Student: The target is a sulfotransferase family protein from Alphaproteobacteria: MPRLETPVILFCSERSGSNMIAKIFDAHPQVCAPGASHLFKVMSECAYRYAPGSDDLRQAVLALFNAKVSQWAIDAWPSDERAALLTGLSHAGDMAAALYAAEAKAAGKPHVMMKENSSFRYLPMLTAQSTRPRILFMVRDPRDMAVSWTNGPVMRGGVLRAAERWRQDQAGYLETLAQLGPVTPVAFLRYEDILADPEGQLRRVCTMLDLPFSEEMLRFSERSSSARSDAQRSSMWSNLDKPLISDNTQKFRRELDDEQIAYIEAVAGPMMAAMGYETARQGQPAFGRFDTLEDLRAHLALTEPHNKPAYQDLPAEERARFEAWSRLYASMKARPPLSPGQLLKGHE

The starting minibinder is: MRYRLLVLDTAERTVTVTDLEADDEEDHDRIVDDLVDGLADSDSEPADLDEFAEELRELFVRPDRRGVPFDAPNGLFVLVVREEDDDE

The predicted pose of the binder on its target:
């Protein structure tokens, strides 16, 4: 009966380096950090619409798993073998955990890292079968996060949405960390610090998470390029980081205007100070040429992007996958909630 | 009644959480005094510490109040929350 007794859960905002840190930890010989599945996110929203232990619930979890964009090793299994993982399980959280545990087992790795953004929103489902989660709390300068947000095709909105989401996320994570209590190990990490000192930061984080450090975490580039390249050998960060790292910190100074920076610092400044980020105002609000934050926001809103590239502009194969996932998600949300009496009866 | 104290040490990059127990108003006052005394060497202004103390007293009597943060100049961030019941 697979369970996640001590999963490592990533607390990290979007566009704050979650993919990078997951790849680093997946390089660890004892840690399985599979790509995003959205299992816990969707099931926290939809599971109460299914009778516990029902075939309908198991089929919904499997359909959601099969529709994910990320590829896991167990995707190559026969479908009945994946379905067998869920046999005898009653709750969606246990079913999601069984899939993560099977992925780790297939990789021969005893530890699982879960990368599911905004995880504080569905942490009760994640911890229902776990007694001791471990937390990696990672933050990025919201000014650089906003640059990444506006330049990427993934996220809706721009600087306004990024700043507001960053502040909401850090507040939610800090409150959740306090509520988890003193028995939950927490490693705190800034994106900028790991870029500056990868080995030092990873050794510290592994110690706080009760994991042995592994040099494989530093040598990610050797695994991706080693079969073909005679190139000068360096640490994974030296090969990946030299041209990109200088561009990945302080990018806001050349890519955002003064009013965008002022907005981010006005919205997020106190929390930025708490996370060790220096601002021009030392956390005091400043609204540029405007009298109020509301006036500054209203001005910036005139040019705030509203959408990613249009749905019709996506490549046909990507559009088809998005449509399939969206139909599945919509059908699960449209299912009527079970009454309390129906939940108590089970699936008869 | 249980509360939780989260301390984020900006310089050490650490987060720690400690249980705070309070059975009555005298316990709440003791917790406030202890936290303010602990922050006395933080270079915080007395008015800021007075405001923090006032917000803590509001947390103790208002169950719907969110946590009370304090950002000290010496690089400590603290957050005091009321522990949520298991049934909620």
């Amino acid at each position: 009966m697979p369970r996640l007794e001590t999963p490592v859960i990533l607390f990290c905002s979007e566009r704050s380096g979650s993919n990078m840190i997951a790849k680093i930890f997946d390089a660890h010989p004892q840690v399985c950090a599979p790509g995003a599945s959205h299992l816990f996110k969707v099931m926290s929203e939809c599971a109460y619409r299914y009778a516990p232990g029902s075939d309908d619930l198991r089929q919904a979890v499997l359909a959601l798993f099969n529709a994910k964009v990320s590829q896991w090793a167990i995707d190559a299994w026969p479908s009945d073998e994946r379905a067998a993982l869920l046999t005898g399980l009653s709750h969606a959280g246990d079913m999601a955990a069984a899939l993560y545990a099977a992925e780790a087992k297939a990789a021969g790795k005893p530890h699982v890292m879960m990368k599911e953004n905004s995880s504080f929103r569905y942490l009760p489902m994640l911890t229902a079968q776990s007694t001791r989660p471990r937390i990696l709390f990672m933050v990025r300068d919201p000014r650089d996060m906003a640059v990444s947000w506006t330049n990427g095709p993934v996220m809706r909105g721009g600087v306004l949405r990024a700043a507001e989401r960053w502040r909401q996320d850090q507040a939610g994570y800090l409150e959740t960390l306090a509520q988890l209590g003193p028995v939950t190990p927490v490693a705190f990490l800034r994106y900028e610090d790991i870029l500056a000192d990868p080995e030092g930061q990873l050794r510290r984080v592994c110690t706080m998470l009760d994991l042995p450090f592994s040099e494989e975490m530093l040598r990610f580039s050797e695994r991706s390029s080693s079969a073909r390249s005679d190139a000068q050998r360096s640490s994974m960060w030296s090969n990946l980081d030299k041209p990109l790292i200088s561009d990945n910190t302080q990018k806001f100074r050349r890519e955002l205007d003064d009013e965008q920076i002022a907005y981010i610092e006005a919205v997020a400044g106190p929390m930025m100070a708490a996370m060790g980020y220096e601002t021009a105002r030392q956390g005091q609000p400043a609204f540029g040429r405007f009298d109020t934050l509301e006036d500054l926001r209203a001005h910036l809103a005139l040019t705030e992007p509203h959408n990613k590239p249009a749905y019709q502009d996506l490549p046909a194969e990507e559009r088809a996958r998005f449509e399939a996932w969206s139909r599945l998600y919509a059908s699960m949300k449209a299912r009527p909630p079970l009454s309390p009496g129906q939940l108590l009866k089970g699936h008869e | 009644m249980r509360y939780r104290l989260l301390v984020l040490d900006t310089a050490e990059r650490t987060v720690t959480v400690t249980d705070l127990e309070a059975d009555d108003e005298e316990d709440h006052d003791r917790i406030v005094d202890d936290l303010v005394d602990g922050l006395a060497d933080s270079d915080s202004e007395p008015a800021d510490l007075d405001e923090f103390a006032e917000e803590l007293r509001e947390l103790f009597v208002r169950p719907d109040r969110r946590g009370v943060p304090f950002d000290a100049p010496n690089g400590l961030f603290v957050l005091v929350v009321r522990e949520e019941d298991d049934d909620e």

Tutor: All structures and outcomes here are computed predictions, and none is a measurement.

Student: The first trial makes the binder replacements D19E and D71F. D19 rests on target P182, while D71 grazes target P270, A273 and A274. What happens?

Tutor: Predicted affinity increases, and both are kept. E19 stays on P182, and F71 settles against target P270 and M271. An aromatic ring probably suits that nonpolar patch better than a carboxylate, though neither replacement is tested alone.

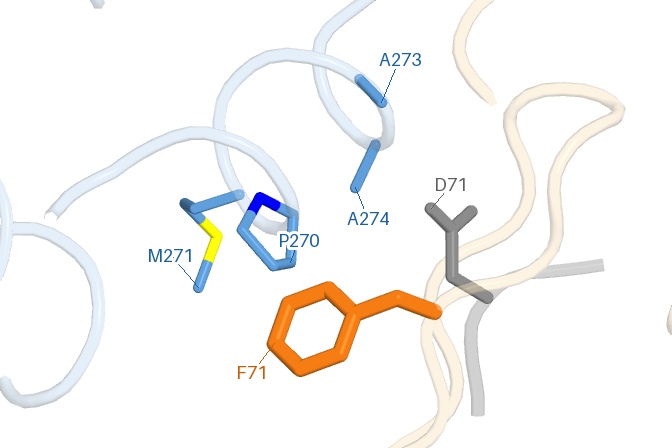
Binder D71F near target P270 and M271, with the old side chain gray, the new one orange and target residues blue. Throughout, dashed lines are the polar contacts of just the one model drawn; the text follows the consensus of the predictions, so the two can differ.

Student: What about L8R with E84K? Binder L8 lies against target F188 and M275; binder E84 hydrogen-bonds through its backbone to target Q179, near acidic E175.

Tutor: The pair is predicted to be severely damaging relative to the best design so far, and is dropped. No reliable pose emerges, so I can only suspect the cost of burying arginine's charge among nonpolar residues.

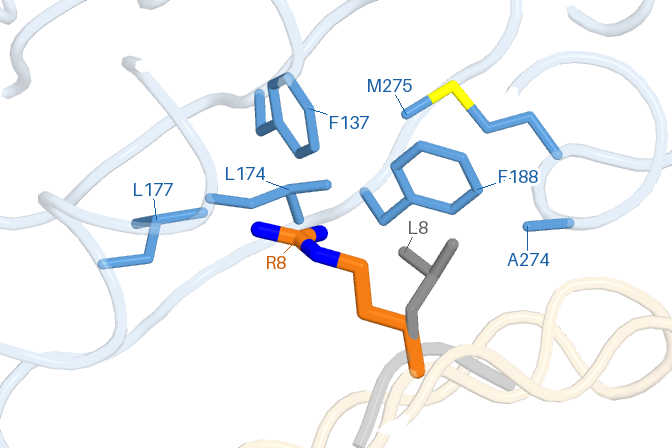
Binder L8R, laid onto the earlier design's pose, near target F188 and M275.

Student: Next come R13Q and P69E. Binder R13 forms a salt bridge with target D193 but lies near positive R190 and R204. P69 has no lasting contact.

Tutor: Predicted affinity increases greatly, and both carry forward. Q13 hydrogen-bonds to target Q201 and R204, while E69 forms a salt bridge with target R167. Relief of charge repulsion, the new charge pair, or both could be responsible.

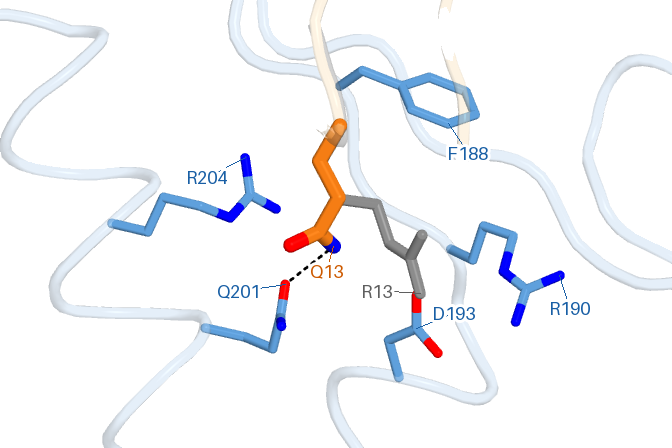
Binder R13Q among target R190, D193, Q201 and R204.

Student: And T10A with S42R? Binder T10 sits in a loop against target M275 and G276; S42, on a helix, makes no steady contact.

Tutor: This is predicted to be advantageous and becomes the best design so far. A10 still touches M275, R42 stays unengaged, and binder Q13 gains a hydrogen bond to target D193. A smaller residue may help the loop settle, although R42 could contribute indirectly.

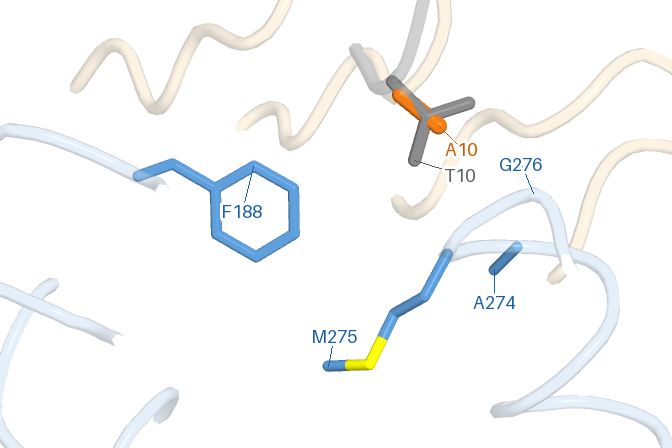
Binder T10A beside target M275 and G276.

Student: How do L8W and V17Q fare? Binder L8 touches target F188 and M275, and V17, one strand over, touches target A178, G181 and P182.

Tutor: They are predicted to destabilize the complex greatly and are discarded. The pose is too uncertain to read. Tryptophan may be too bulky here, and glutamine may suit its nonpolar surroundings poorly.

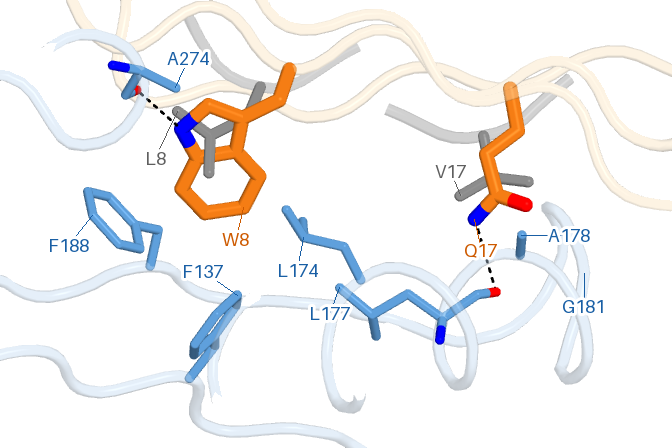
Binder L8W and V17Q with target L174, A178, G181 and F188.

Student: Then V15I with A72S? Binder V15 meets the target's strand residues V186 and F188; A72 has no regular partner.

Tutor: The pair is predicted to be tolerated without clear gain, so it isn't adopted. I15 also reaches target F137, and S72 brushes target A273 and A274. There seems to be room for a slightly larger branched side chain.

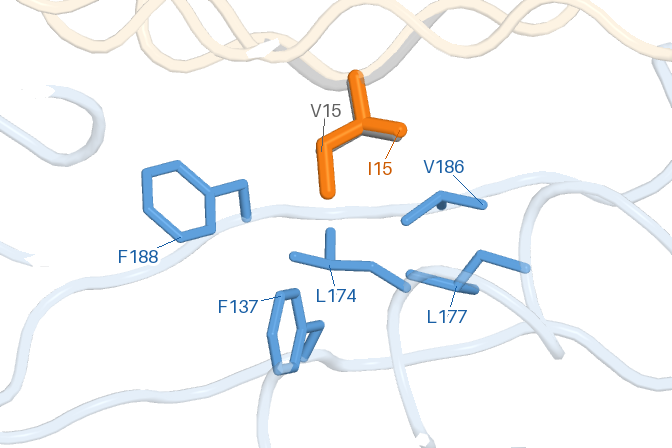
Binder V15I near target F137, V186 and F188.

Student: What do L6Y and G75L do? Binder L6 nestles against the target helix at L174, L177 and A178; G75 skims target A273 and A274.

Tutor: Predicted affinity decreases sharply, and neither stays. L75 makes a backbone hydrogen bond with A274, but Y6 loses L174, and binder L8 and V15 lose target M275 and F188, respectively. The added bulk may shift the sheet out of its fit.

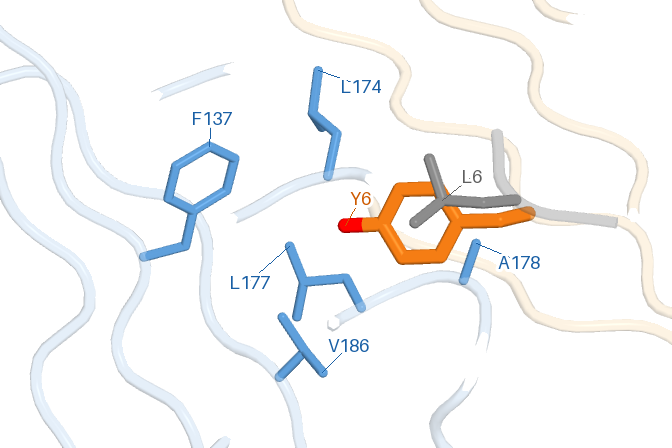
Binder L6Y beside target L174, L177 and A178.

Student: Take V17A with R82K. Binder V17 covers target A178, G181 and P182, and the backbone of R82 bonds to target Q179.

Tutor: Predicted affinity is essentially unchanged, so the best design so far stands. A17 touches only G181, suggesting that valine's wider contact is dispensable. K82 preserves the bond, as one might expect for a backbone interaction.

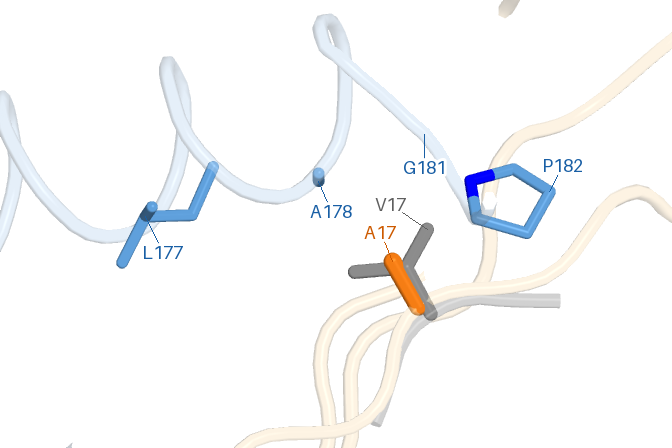
Binder V17A near target A178, G181 and P182.

Student: What of T14Y and L79F? Binder T14 only just reaches target F188, and L79 leans on target E175.

Tutor: That design is far inferior by the score and is set aside. Y14 meets target M208, and F79 touches target E175 and A178. These added contacts don't explain the decline.

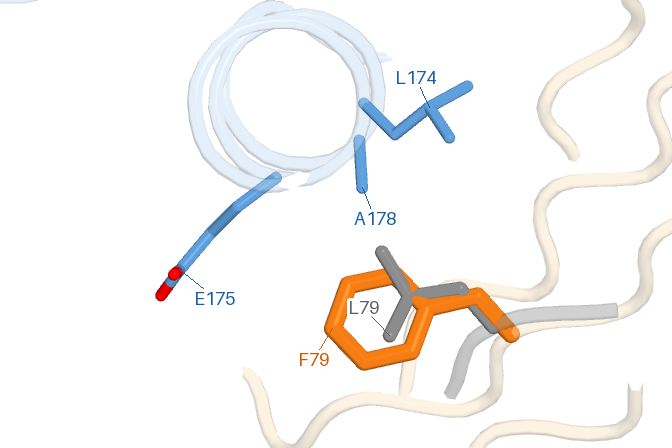
Binder L79F with target L174, E175 and A178.

Student: Another trial pairs A10T with R82L. Binder A10 touches target M275, and R82 has its backbone bond to target Q179.

Tutor: This is predicted to be damaging and isn't kept. L82 retains the bond and T10 adds target F188, but binder Q13 and E84 lose hydrogen bonds to target D193 and Q179, respectively. Threonine may reposition the loop, consistent with the earlier T10A trial.

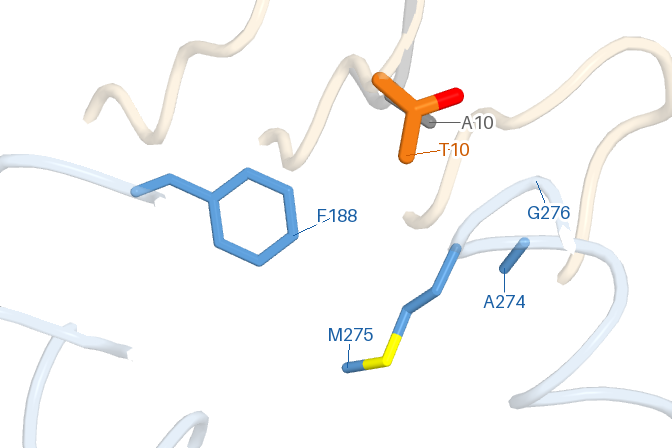
Binder A10T near target F188 and M275.

Student: And L8F with Q13M? Binder L8 contacts target F188 and M275, while Q13 hydrogen-bonds to target D193, Q201 and R204.

Tutor: Predicted affinity decreases, so both are dropped. F8 adds target A274, and M13 lies against target F188, R190 and R204 without those hydrogen bonds. Binder V15 also loses F188. Lost polar bonds or crowding around F188 could account for it.

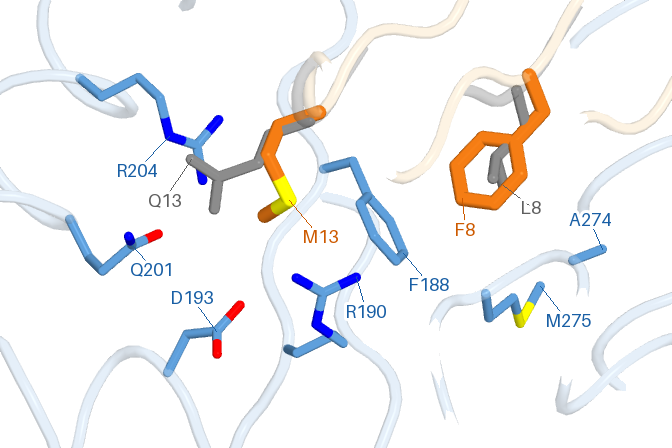
Binder Q13M and L8F with target F188, D193, R204 and M275.

Student: What follows from R4Q and F77R? Binder R4 hydrogen-bonds to the target backbone at A178 and Q179; F77 sits against target L174 and M271.

Tutor: Strong destabilization of the complex is predicted, and neither is retained. No trustworthy pose remains. Glutamine may lack arginine's reach, or a charge may be unwelcome on the nonpolar patch under position 77.

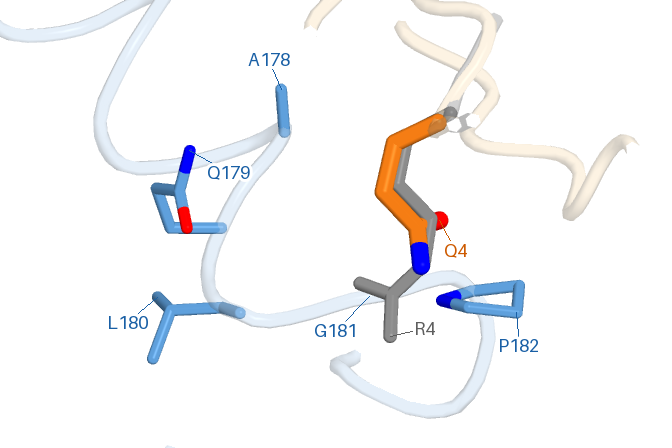
Binder R4Q near target A178, Q179 and P182.

Student: Suppose A10T and Q13R restore two starting residues. Binder A10 rests on target M275, and Q13 bonds to target D193, Q201 and R204.

Tutor: The reversal is predicted to be very damaging and is rejected. T10 bonds to the backbone of target A274. R13 regains the D193 salt bridge, but again lies near target R190 and R204, whose repulsion may outweigh it.

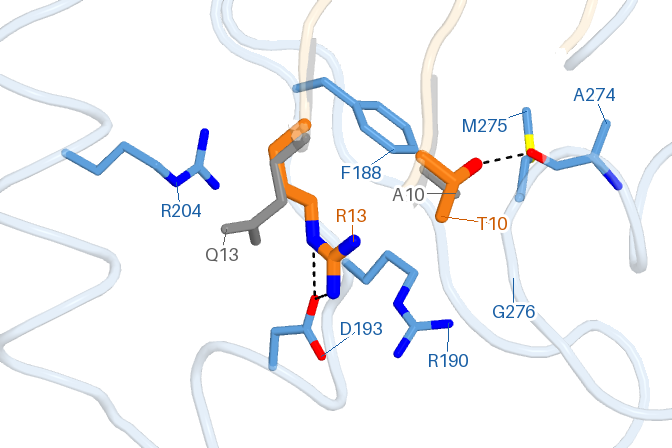
Binder Q13R and A10T with target R190, D193, R204 and A274.

Student: How about L6H and A10G? Binder L6 covers target L174, L177 and A178, and A10 meets target M275.

Tutor: A large decrease in predicted affinity rules the pair out. H6 keeps only A178, G10 trades M275 for a backbone bond to target A274, and binder R4 loses part of its hold. Poorer nonpolar packing is a plausible cause.

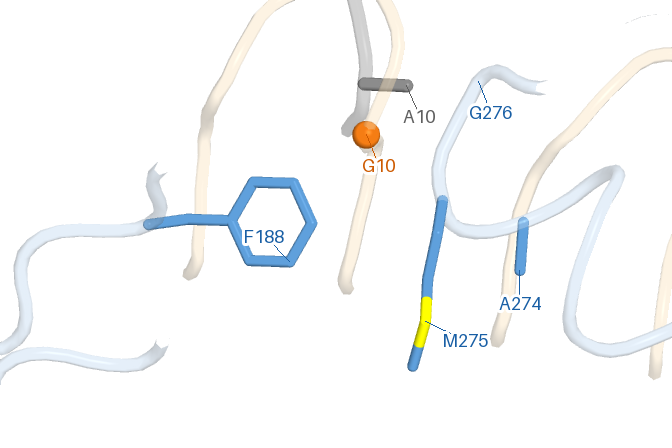
Binder A10G beside target A274 and M275.

Student: Consider F77W with E84R. Binder F77 contacts target L174 and M271; E84 touches target Q179, close to the like-charged E175.

Tutor: The result is inferior by the score and isn't carried forward. R84 forms a salt bridge with E175, while W77 exchanges M271 for target A274. The larger ring may fit less well, and the new charge pair does not rescue the design.

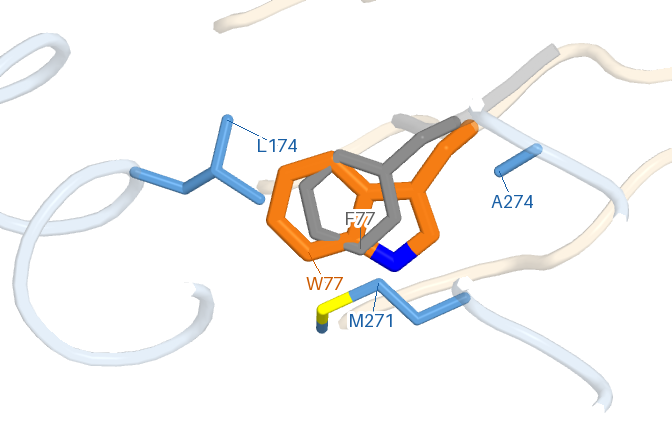
Binder F77W near target L174, M271 and A274.

Student: What about L6M and T18S? Binder L6 lies on target L174, L177 and A178, while T18 lightly touches target P182.

Tutor: They are predicted to destabilize the complex and are left out. S18 remains peripheral, M6 loses L177, and binder F77 loses target M271. Leucine's branched shape may matter as well as its hydrophobicity.

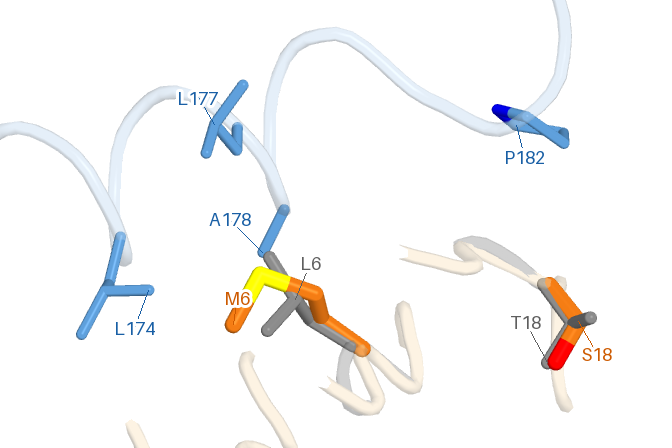
Binder L6M and T18S with target L174, L177, A178 and P182.

Student: And D41E with S44A? Neither binder D41, on a helix, nor S44, in a loop, consistently touches the target.

Tutor: The predicted effect is neutral, and neither is adopted. Both new residues also lack steady contacts, which probably explains it.

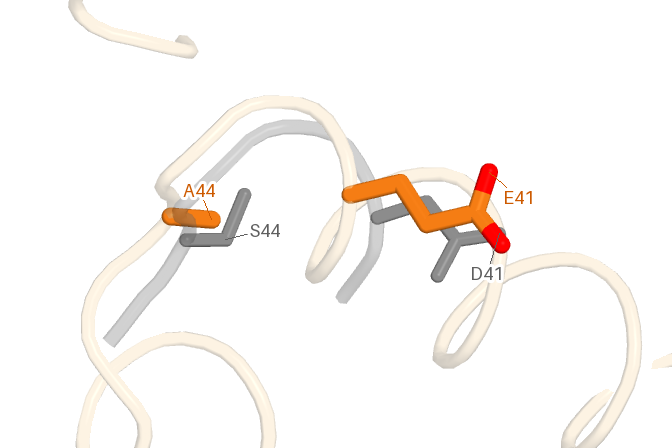
Binder D41E and S44A, with no target residue close enough to draw.

Student: Which design is best overall?

Tutor: The one carrying T10A, R13Q, D19E, S42R, P69E and D71F, whose predicted affinity is far above the start's: MRYRLLVLDAAEQTVTVTELEADDEEDHDRIVDDLVDGLADRDSEPADLDEFAEELRELFVRPDRRGVEFFAPNGLFVLVVREEDDDE

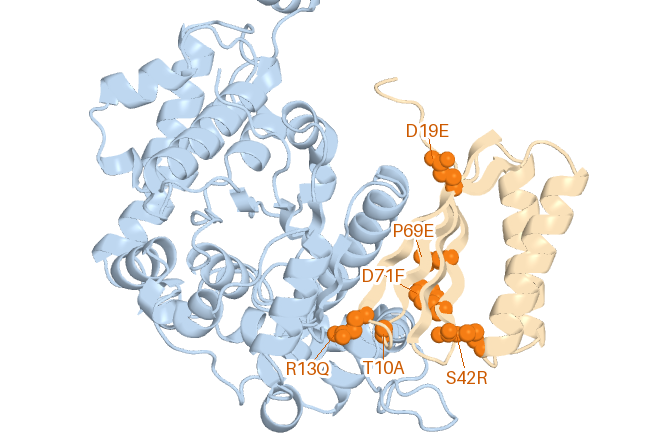
The whole final complex, target pale blue and binder pale orange, with side chains that differ from the start as orange spheres.

Student: What does this target want from a binder?

Tutor: The predictions favor a sheet with a closely fitted nonpolar face: binder L6 on target L174, L177 and A178; binder L8 and V15 around target F188; and binder F71 and F77 around target M271, with a small alanine at binder position 10.

Around that face, they favor matched polar groups: binder R4 reaching the target backbone, neutral binder Q13 among target D193, Q201 and R204, and binder E69 and R66 opposite target R167 and E175, respectively. Binder positions 15 and 17 appear to allow modest changes in size.

Because replacements come in pairs, individual blame is uncertain. Still, the predictions disfavor charge at binder positions 8 and 77, arginine at 13, departures from leucine at 6, and bulkier rings at 8, 77 or 79, even where they add contacts.